# Designing a nanobody against MoaE

The target is the molybdenum cofactor biosynthesis protein MoaE, from the SAR202 cluster.

Target sequence: MGNPRIIITTEPLDTDSVTKLVKSTGNGSVVTFEGTTRDETNGRKVLRLEYEAYPEMAEKTFQQIFDEVWGRWELDNVAVAHRIGRLELGETSLLVAVAAPHRAEAFSITMYVVERIKEIVPIWKKEFFEDGSVWVGNAGSTPQNQTT

Starting nanobody, numbered sequentially along the chain: DVQLVESGGGLVNPGGSLRLSCAASGRSLSDLSTGWFRQAPGKEREFVVAIGYNGSTVDAVSLEGRFTISRDNAKNTVYLQINSLRPEDTAVYYCASRPFKRGLSLEDESYYDYWGQGTLVTVSS

Predicted complex (target, then binder):
């Protein structure tokens, strides 16, 4: 059910399988973006991360971004995968793959999709810091306040 | 093999509205993607709004949604509705069209094959 190019999963993301979803002989370029988890936020050490989503709303919002890409570039060779649940530091939380006829468009569309995901997709993360504190925010945001 | 003729330009007051027309011949606009561009004196031509061959639309974010495109397939005509006109909207407005070209931005004028001669819109200051 749903768009096979929109993947929300608790399993580790597979870059090759997501990239394969968009490849076609009509497109001469493919760009794949990996969003990975970092071990530091605002100078504080992150021990672990968790991602949560309301899957139906997240899927609708990803589809809205795909509709925007179609409206601007008349292209549907776009795929996205977001991992939810517990992630180890350095693991991939987000994949975006775009195939386009030429490299300039492939890069531009990839950047557009990544930025739009950060703006509107309702996936949030918890960052667990070594001092015992926990911060909760949108998947693309960082804590606004720093404390020792 | 496609001819585009713009009409509807003229002198208008600030805050007013204007509808431009782009009549096509030689090919059905339902098989093409069509856009509006404008060029103010001394400036580069810039993207305004476009409609894809399937009817999806895209507009320039900087124009704050004041420009709306529509297509009438029976008349083979594309329209540009301009609302809340400002002196900065004074420009020659061009209609342009192209065949479907997957992956090529509708905002990039270099991807358009057919161009009208333009119609002047002047907004009094």
């Amino acid at each position: 059910m749903g768009n096979p190019r929109i993947i929300i999963t608790t399993e580790p993301l597979d870059t090759d399988s997501v990239t394969k979803l968009v490849k076609s002989t009509g497109n001469g370029s493919v760009v794949t973006f990996e969003g990975t988890t970092r071990d530091e936020t605002n100078g504080r050490k992150v021990l672990r991360l968790e991602y949560e989503a309301y899957p139906e709303m997240a899927e609708k919002t990803f589809q809205q971004i795909f509709d925007e890409v179609w409206g601007r570039w008349e292209l549907d060779n776009v795929a996205v995968a977001h991992r939810i649940g517990r992630l180890e530091l350095g693991e991939t939380s987000l994949l975006v793959a775009v195939a386009a006829p030429h490299r300039a468009e492939a890069f531009s569309i990839t950047m557009y999709v990544v930025e739009r995901i950060k703006e509107i997709v309702p996936i949030w993360k918890k960052e667990f810091f070594e001092d015992g504190s926990v911060w909760v925010g949108n998947a693309g945001s960082t804590p606004q306040n720093q404390t020792t | 093999d496609v001819q585009l003729v713009e009409s509807g330009g003229g002198l208008v007051n600030p805050g007013g509205s204007l509808r431009l027309s782009c009549a096509a011949s030689g090919r059905s606009l339902s098989d093409l993607s069509t856009g509006w561009f404008r060029q103010a004196p001394g400036k580069e031509r810039e993207f305004v709004v476009a409609i894809g061959y399937n009817g999806s639309t895209v507009d320039a974010v900087s124009l704050e949604g004041r420009f709306t495109i529509s297509r009438d397939n029976a008349k083979n005509t594309v329209y540009l509705q301009i609302n809340s006109l400002r002196p900065e909207d004074t420009a020659v407005y061009y209609c342009a069209s192209r065949p479907f070209k997957r992956g090529l931005s509708l905002e990039d004028e270099s991807y358009y094959d057919y161009w009208g001669q333009g119609t002047l819109v002047t907004v009094s200051s």

All structures and outcomes here are computed predictions, and none has been checked in the lab.

Trial 1. V58W, in the nanobody's CDR2, improves the modelled interface. Val58 rests against the target's Gly71 and Arg72, and tryptophan keeps those contacts while also reaching Glu68 on the same helix. A glycine has no side chain, so it leaves a flat stretch of helix that a broad ring can cover. The extra coverage probably explains the gain, and Trp58 joins the baseline.

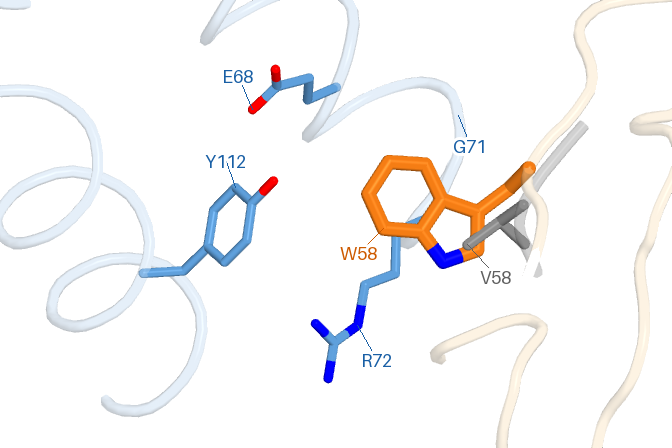
V58W beside the target's Glu68, Gly71, Arg72 and Tyr112, with the old side chain in gray, the new one in orange and target residues in blue. Throughout, dashed lines are the polar contacts of just the one model drawn; only those that persist from model to model count as bonds in the text.

Trial 2. With Y111M in CDR3, computed binding goes down. The nanobody's Tyr111 forms a hydrogen bond with the target's Glu105, whereas methionine has no hydroxyl to offer and finds no lasting contact. The binder's Leu104 also loses its packing against Glu105, which suggests that the tyrosine helps position the loop around it. Tyr111 stays.

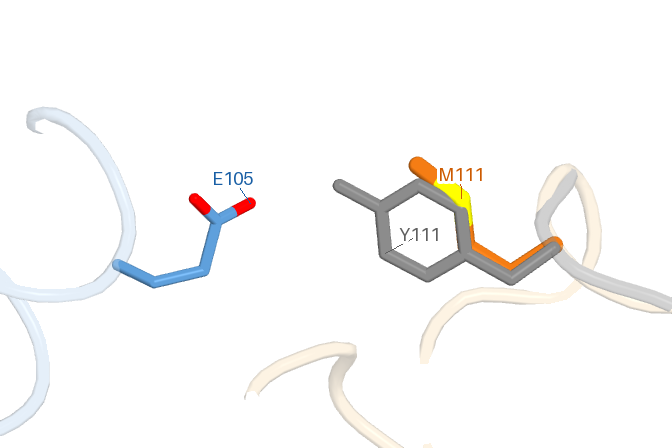
Y111M, shown with the target's Glu105.

Trial 3. L106E, also in CDR3, is predicted to be severely damaging. Leu106 makes a backbone-to-backbone hydrogen bond with the target's Arg72 and lies against Glu74. With glutamate here, the nanobody cannot be placed reliably on the target, so there are no new contacts to read. Glutamate has the same backbone groups as leucine, which points to the side chain as the problem: it would probably bring a negative charge close to that of Glu74. The baseline keeps leucine.

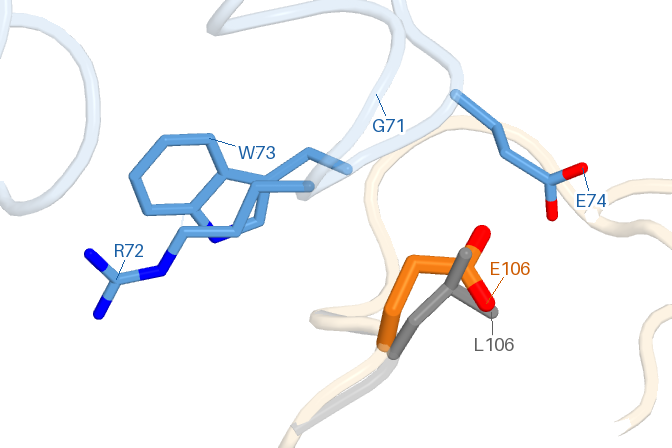
L106E laid onto the earlier design's pose, near the target's Gly71, Arg72, Trp73 and Glu74.

Trial 4. The CDR2 change S56L is inferior by the score. In the baseline, Ser56 is hydrogen-bonded to the target's Trp70. Leucine packs against that residue instead, and over in CDR3 the binder's Arg102 loses its hydrogen bond to the target's Asn27. A greasy side chain might seem a natural partner for tryptophan, but here the packing apparently fails to repay the lost polar contacts. Serine is retained.

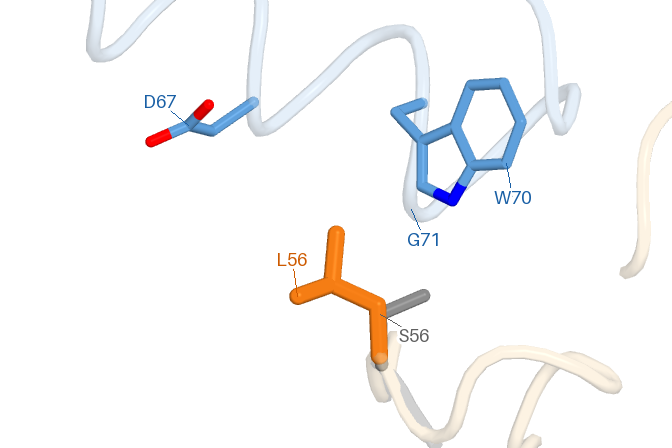
S56L, shown with the target's Asp67, Trp70 and Gly71.

Trial 5. S105W in CDR3 makes the modelled interface deteriorate sharply. The binder's Ser105 only grazes the target's Arg72 and Trp73, and the tryptophan variant has no dependable binding geometry. Light contact does not necessarily mean spare room. This serine sits between Gly103 and Leu106, which both bond to the target's backbone, and a bulky ring may push that stretch out of place. The change is dropped.

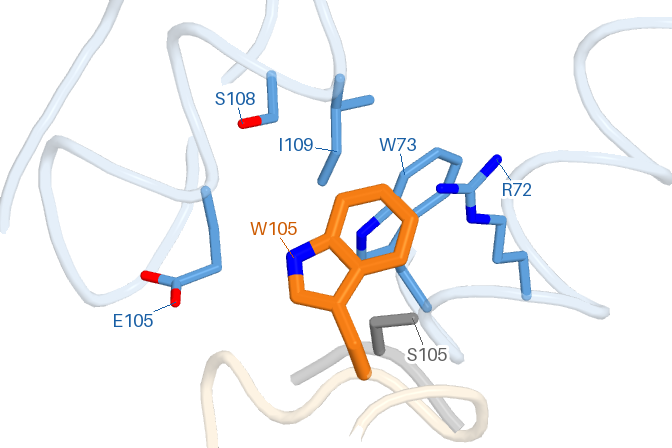
S105W overlaid on the earlier design's pose, among the target's Arg72, Trp73, Glu105, Ser108 and Ile109.

Trial 6. After E107R, a charge reversal in CDR3, computed binding falls a long way. The nanobody's Glu107 packs against the target's Arg72 and forms a salt bridge with it. Arginine would replace that attraction with repulsion between like charges, a likely reason why the prediction no longer settles on a convincing complex. Glu107 remains in the baseline.

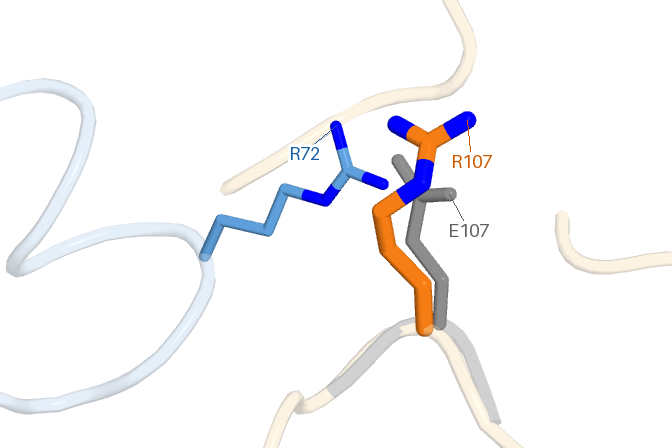
E107R superimposed on the earlier design's pose, next to the target's Arg72.

Trial 7. W58N, back in CDR2, is far inferior by the score. Where Trp58 spans the target's Glu68, Gly71 and Arg72, asparagine touches only Gly71. Although it is polar, it picks up no hydrogen bond to the charged residues on either side. This patch seems to reward a broad packing surface that a short amide cannot supply, so tryptophan stays.

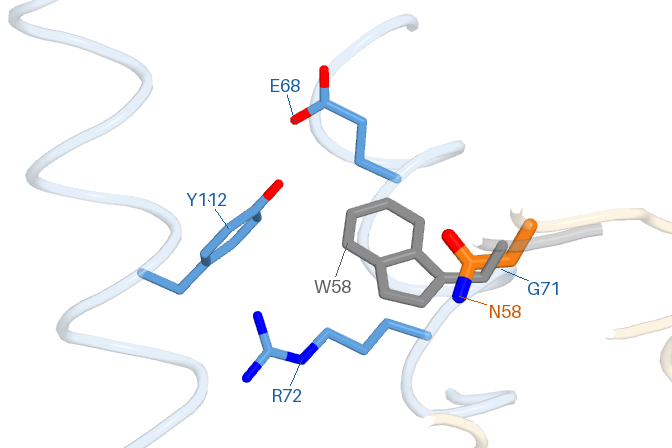
W58N, shown with the target's Glu68, Gly71, Arg72 and Tyr112.

Trial 8. L104F in CDR3 is predicted to be advantageous. Leu104 leans on the target's Glu105, while phenylalanine packs against Pro101 and His102 in the neighboring loop. Aromatic rings often sit well against proline and histidine rings, and these plausibly make better partners for a nonpolar side chain than a charged glutamate does. Phe104 is carried forward, and the baseline now contains both V58W and L104F.

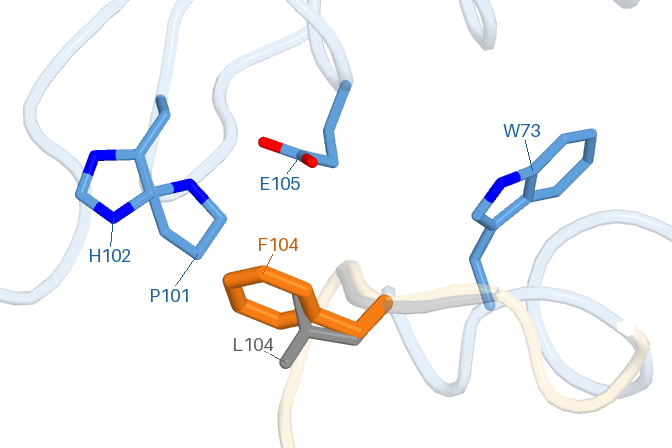
L104F, shown with the target's Trp73, Pro101, His102 and Glu105.

Trial 9. With N54L in CDR2, the modelled interface deteriorates badly. Asn54 both packs on the target's Trp70 and forms a hydrogen bond with it. Leucine is similar in size, but its side chain cannot make hydrogen bonds, and the variant yields no trustworthy pose. Together with S56L, this suggests that the CDR2 residues facing Trp70 need to be polar as well as close. Asparagine is kept.

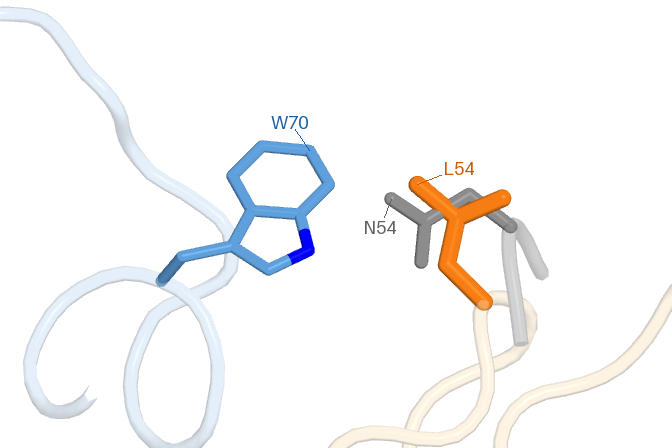
N54L, shown with the target's Trp70.

Trial 10. W58V, which restores the starting residue in CDR2, sends computed binding steeply down. Valine still contacts the target's Gly71 and Arg72 but cannot reach Glu68, reversing what happens in trial 1. The comparison now includes Phe104, so that CDR3 change evidently does not make the large CDR2 side chain dispensable. The baseline holds on to Trp58.

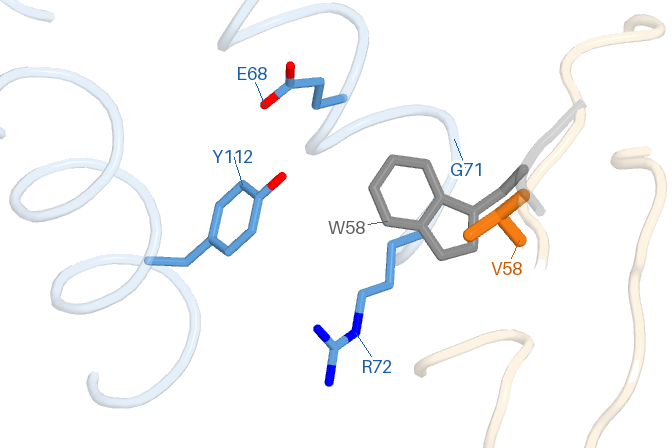
W58V, shown with the target's Glu68, Gly71, Arg72 and Tyr112.

Trial 11. G103Y in CDR3 is predicted to be highly damaging. Gly103 forms a hydrogen bond from its backbone to that of the target's Trp73, an interaction that requires the chains to come very close. With tyrosine, the position of the nanobody becomes uncertain. The ring may have nowhere to go, or the loop may need a backbone shape that only glycine adopts easily. Glycine stays.

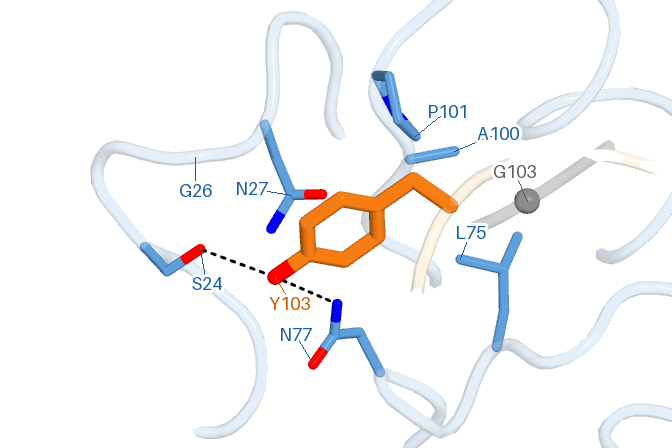
G103Y, shown with target residues including Gly26, Asn27, Leu75, Asn77 and Pro101.

Trial 12. R102K preserves a positive charge in CDR3 and is much inferior by the score. Arg102 forms hydrogen bonds with the target's Asn27 and the backbone of Gly26, and it packs against Gly26 and Leu75. Lysine keeps the Leu75 contact and gains a salt bridge with Asp76, but lets go of Gly26 and Asn27. Arginine's flat, branched tip can donate hydrogen bonds across a wider span, and that geometry appears to matter more than a new charge pair. Arginine is retained.

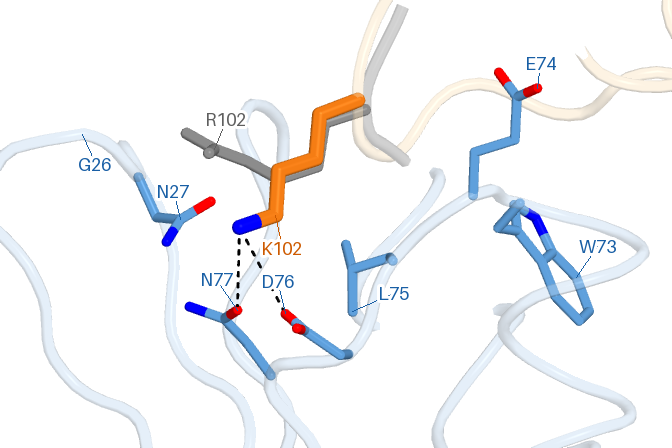
R102K, shown with target residues including Gly26, Asn27, Leu75 and Asp76.

Trial 13. Computed binding goes down with S105A in CDR3. In the current baseline, Ser105 packs against the target's Trp73, whereas alanine only brushes Arg72 and Trp73. No hydrogen bond to the target is lost, so the cost may come from a looser fit or from some role of the hydroxyl within the loop. With both a smaller and a much larger residue faring worse, serine keeps its place.

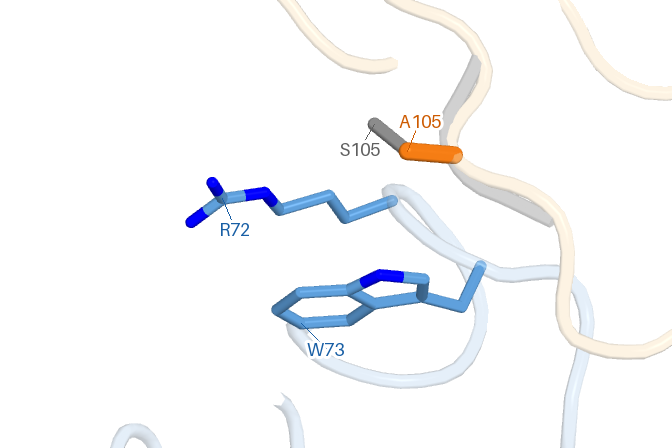
S105A, shown with the target's Arg72 and Trp73.

Trial 14. The CDR2 change W58I causes a large deterioration in the modelled interface. Trp58 covers the target's Glu68, Gly71 and Arg72, but the isoleucine variant gives no reliable arrangement to compare with it. Like valine, isoleucine is branched and lacks a flat face, so being hydrophobic seems insufficient here. The contacts do not explain why valine keeps a defined pose and isoleucine does not. The baseline is unchanged.

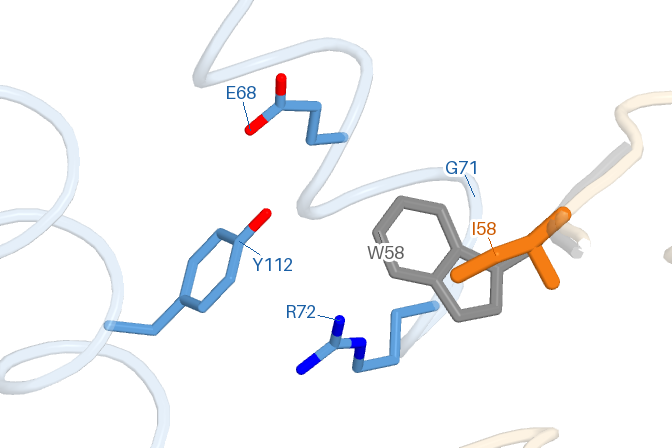
W58I, shown with the target's Glu68, Gly71, Arg72 and Tyr112.

Trial 15. G103H in CDR3 drives computed binding far down. As with tyrosine, no credible complex emerges, and the backbone hydrogen bond between Gly103 and the target's Trp73 can no longer be assessed. Histidine is smaller and more polar than tyrosine, so their shared outcome suggests a problem of space or backbone shape, although neither shows how a very small side chain would fare. Gly103 remains.

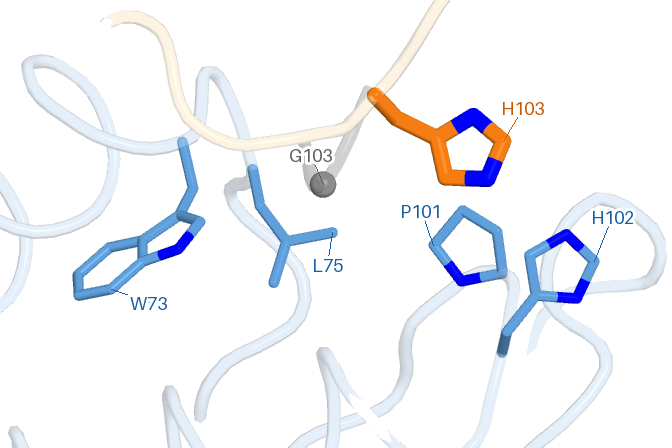
G103H laid onto the earlier design's pose, near the target's Trp73, Leu75, Pro101 and His102.

Trial 16. W58Y in CDR2 is inferior by the score. Tyrosine preserves the packing on the target's Gly71 and Arg72 but misses Glu68, and the binder's Glu107 stops packing against Arg72. The setback is milder than with asparagine, valine or isoleucine. An aromatic face therefore seems to supply part of what this site needs, with tryptophan's larger ring system adding the reach to Glu68. Trp58 stays.

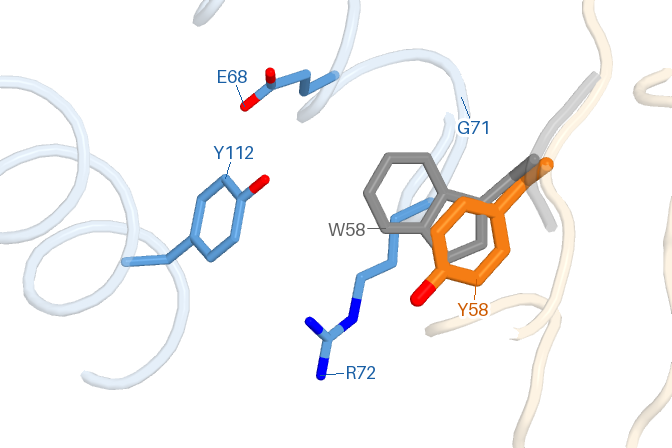
W58Y, shown with the target's Glu68, Gly71, Arg72 and Tyr112.

The best design overall is the one from trial 8, carrying V58W and L104F. It is far superior to the starting nanobody by the score, though its predicted interface is only moderately confident.

Final sequence: DVQLVESGGGLVNPGGSLRLSCAASGRSLSDLSTGWFRQAPGKEREFVVAIGYNGSTWDAVSLEGRFTISRDNAKNTVYLQINSLRPEDTAVYYCASRPFKRGFSLEDESYYDYWGQGTLVTVSS

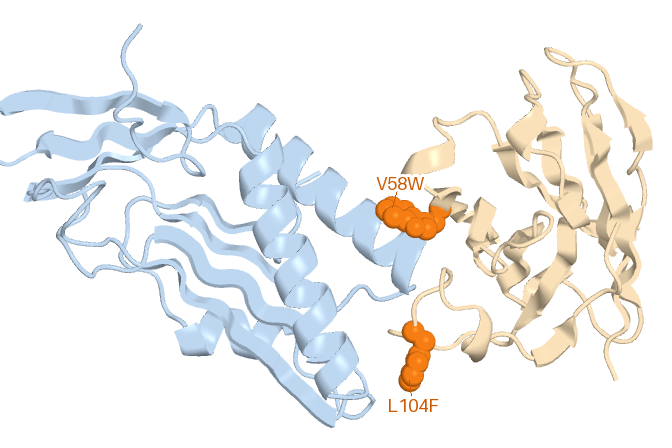
The whole final complex, with the target in pale blue, the nanobody in pale orange and the side chains changed by V58W and L104F as orange spheres.

The predictions favor a binder that grips the target from Trp70 to Leu75 and adds aromatic packing on either side. On the nanobody, that means tryptophan at 58 to cover the target's Glu68, Gly71 and Arg72, and phenylalanine at 104 to meet Pro101 and His102. In CDR3, the models prefer glycine at 103 and leucine at 106, which bond to the target's backbone, along with a small serine at 105.

The favored polar contacts are just as specific. The binder's Asn54 and Ser56 form hydrogen bonds with the target's Trp70, Arg102 reaches Gly26 and Asn27, and Glu107 pairs with Arg72. The target's Glu74 is held by the binder's Ser33, Tyr53, Arg98 and Phe100, none of which is varied in these trials. Tyrosine is preferred over methionine at 111, although its hydrogen bond to the target's Glu105 is not among the final design's contacts.

The predictions argue against shrinking position 58, putting rings at 103 or 105, trimming 105 to alanine, and replacing the polar residues at 54 and 56 with leucine. They also disfavor setting like charges against the target's Arg72 or Glu74, and treating lysine as a stand-in for arginine at 102.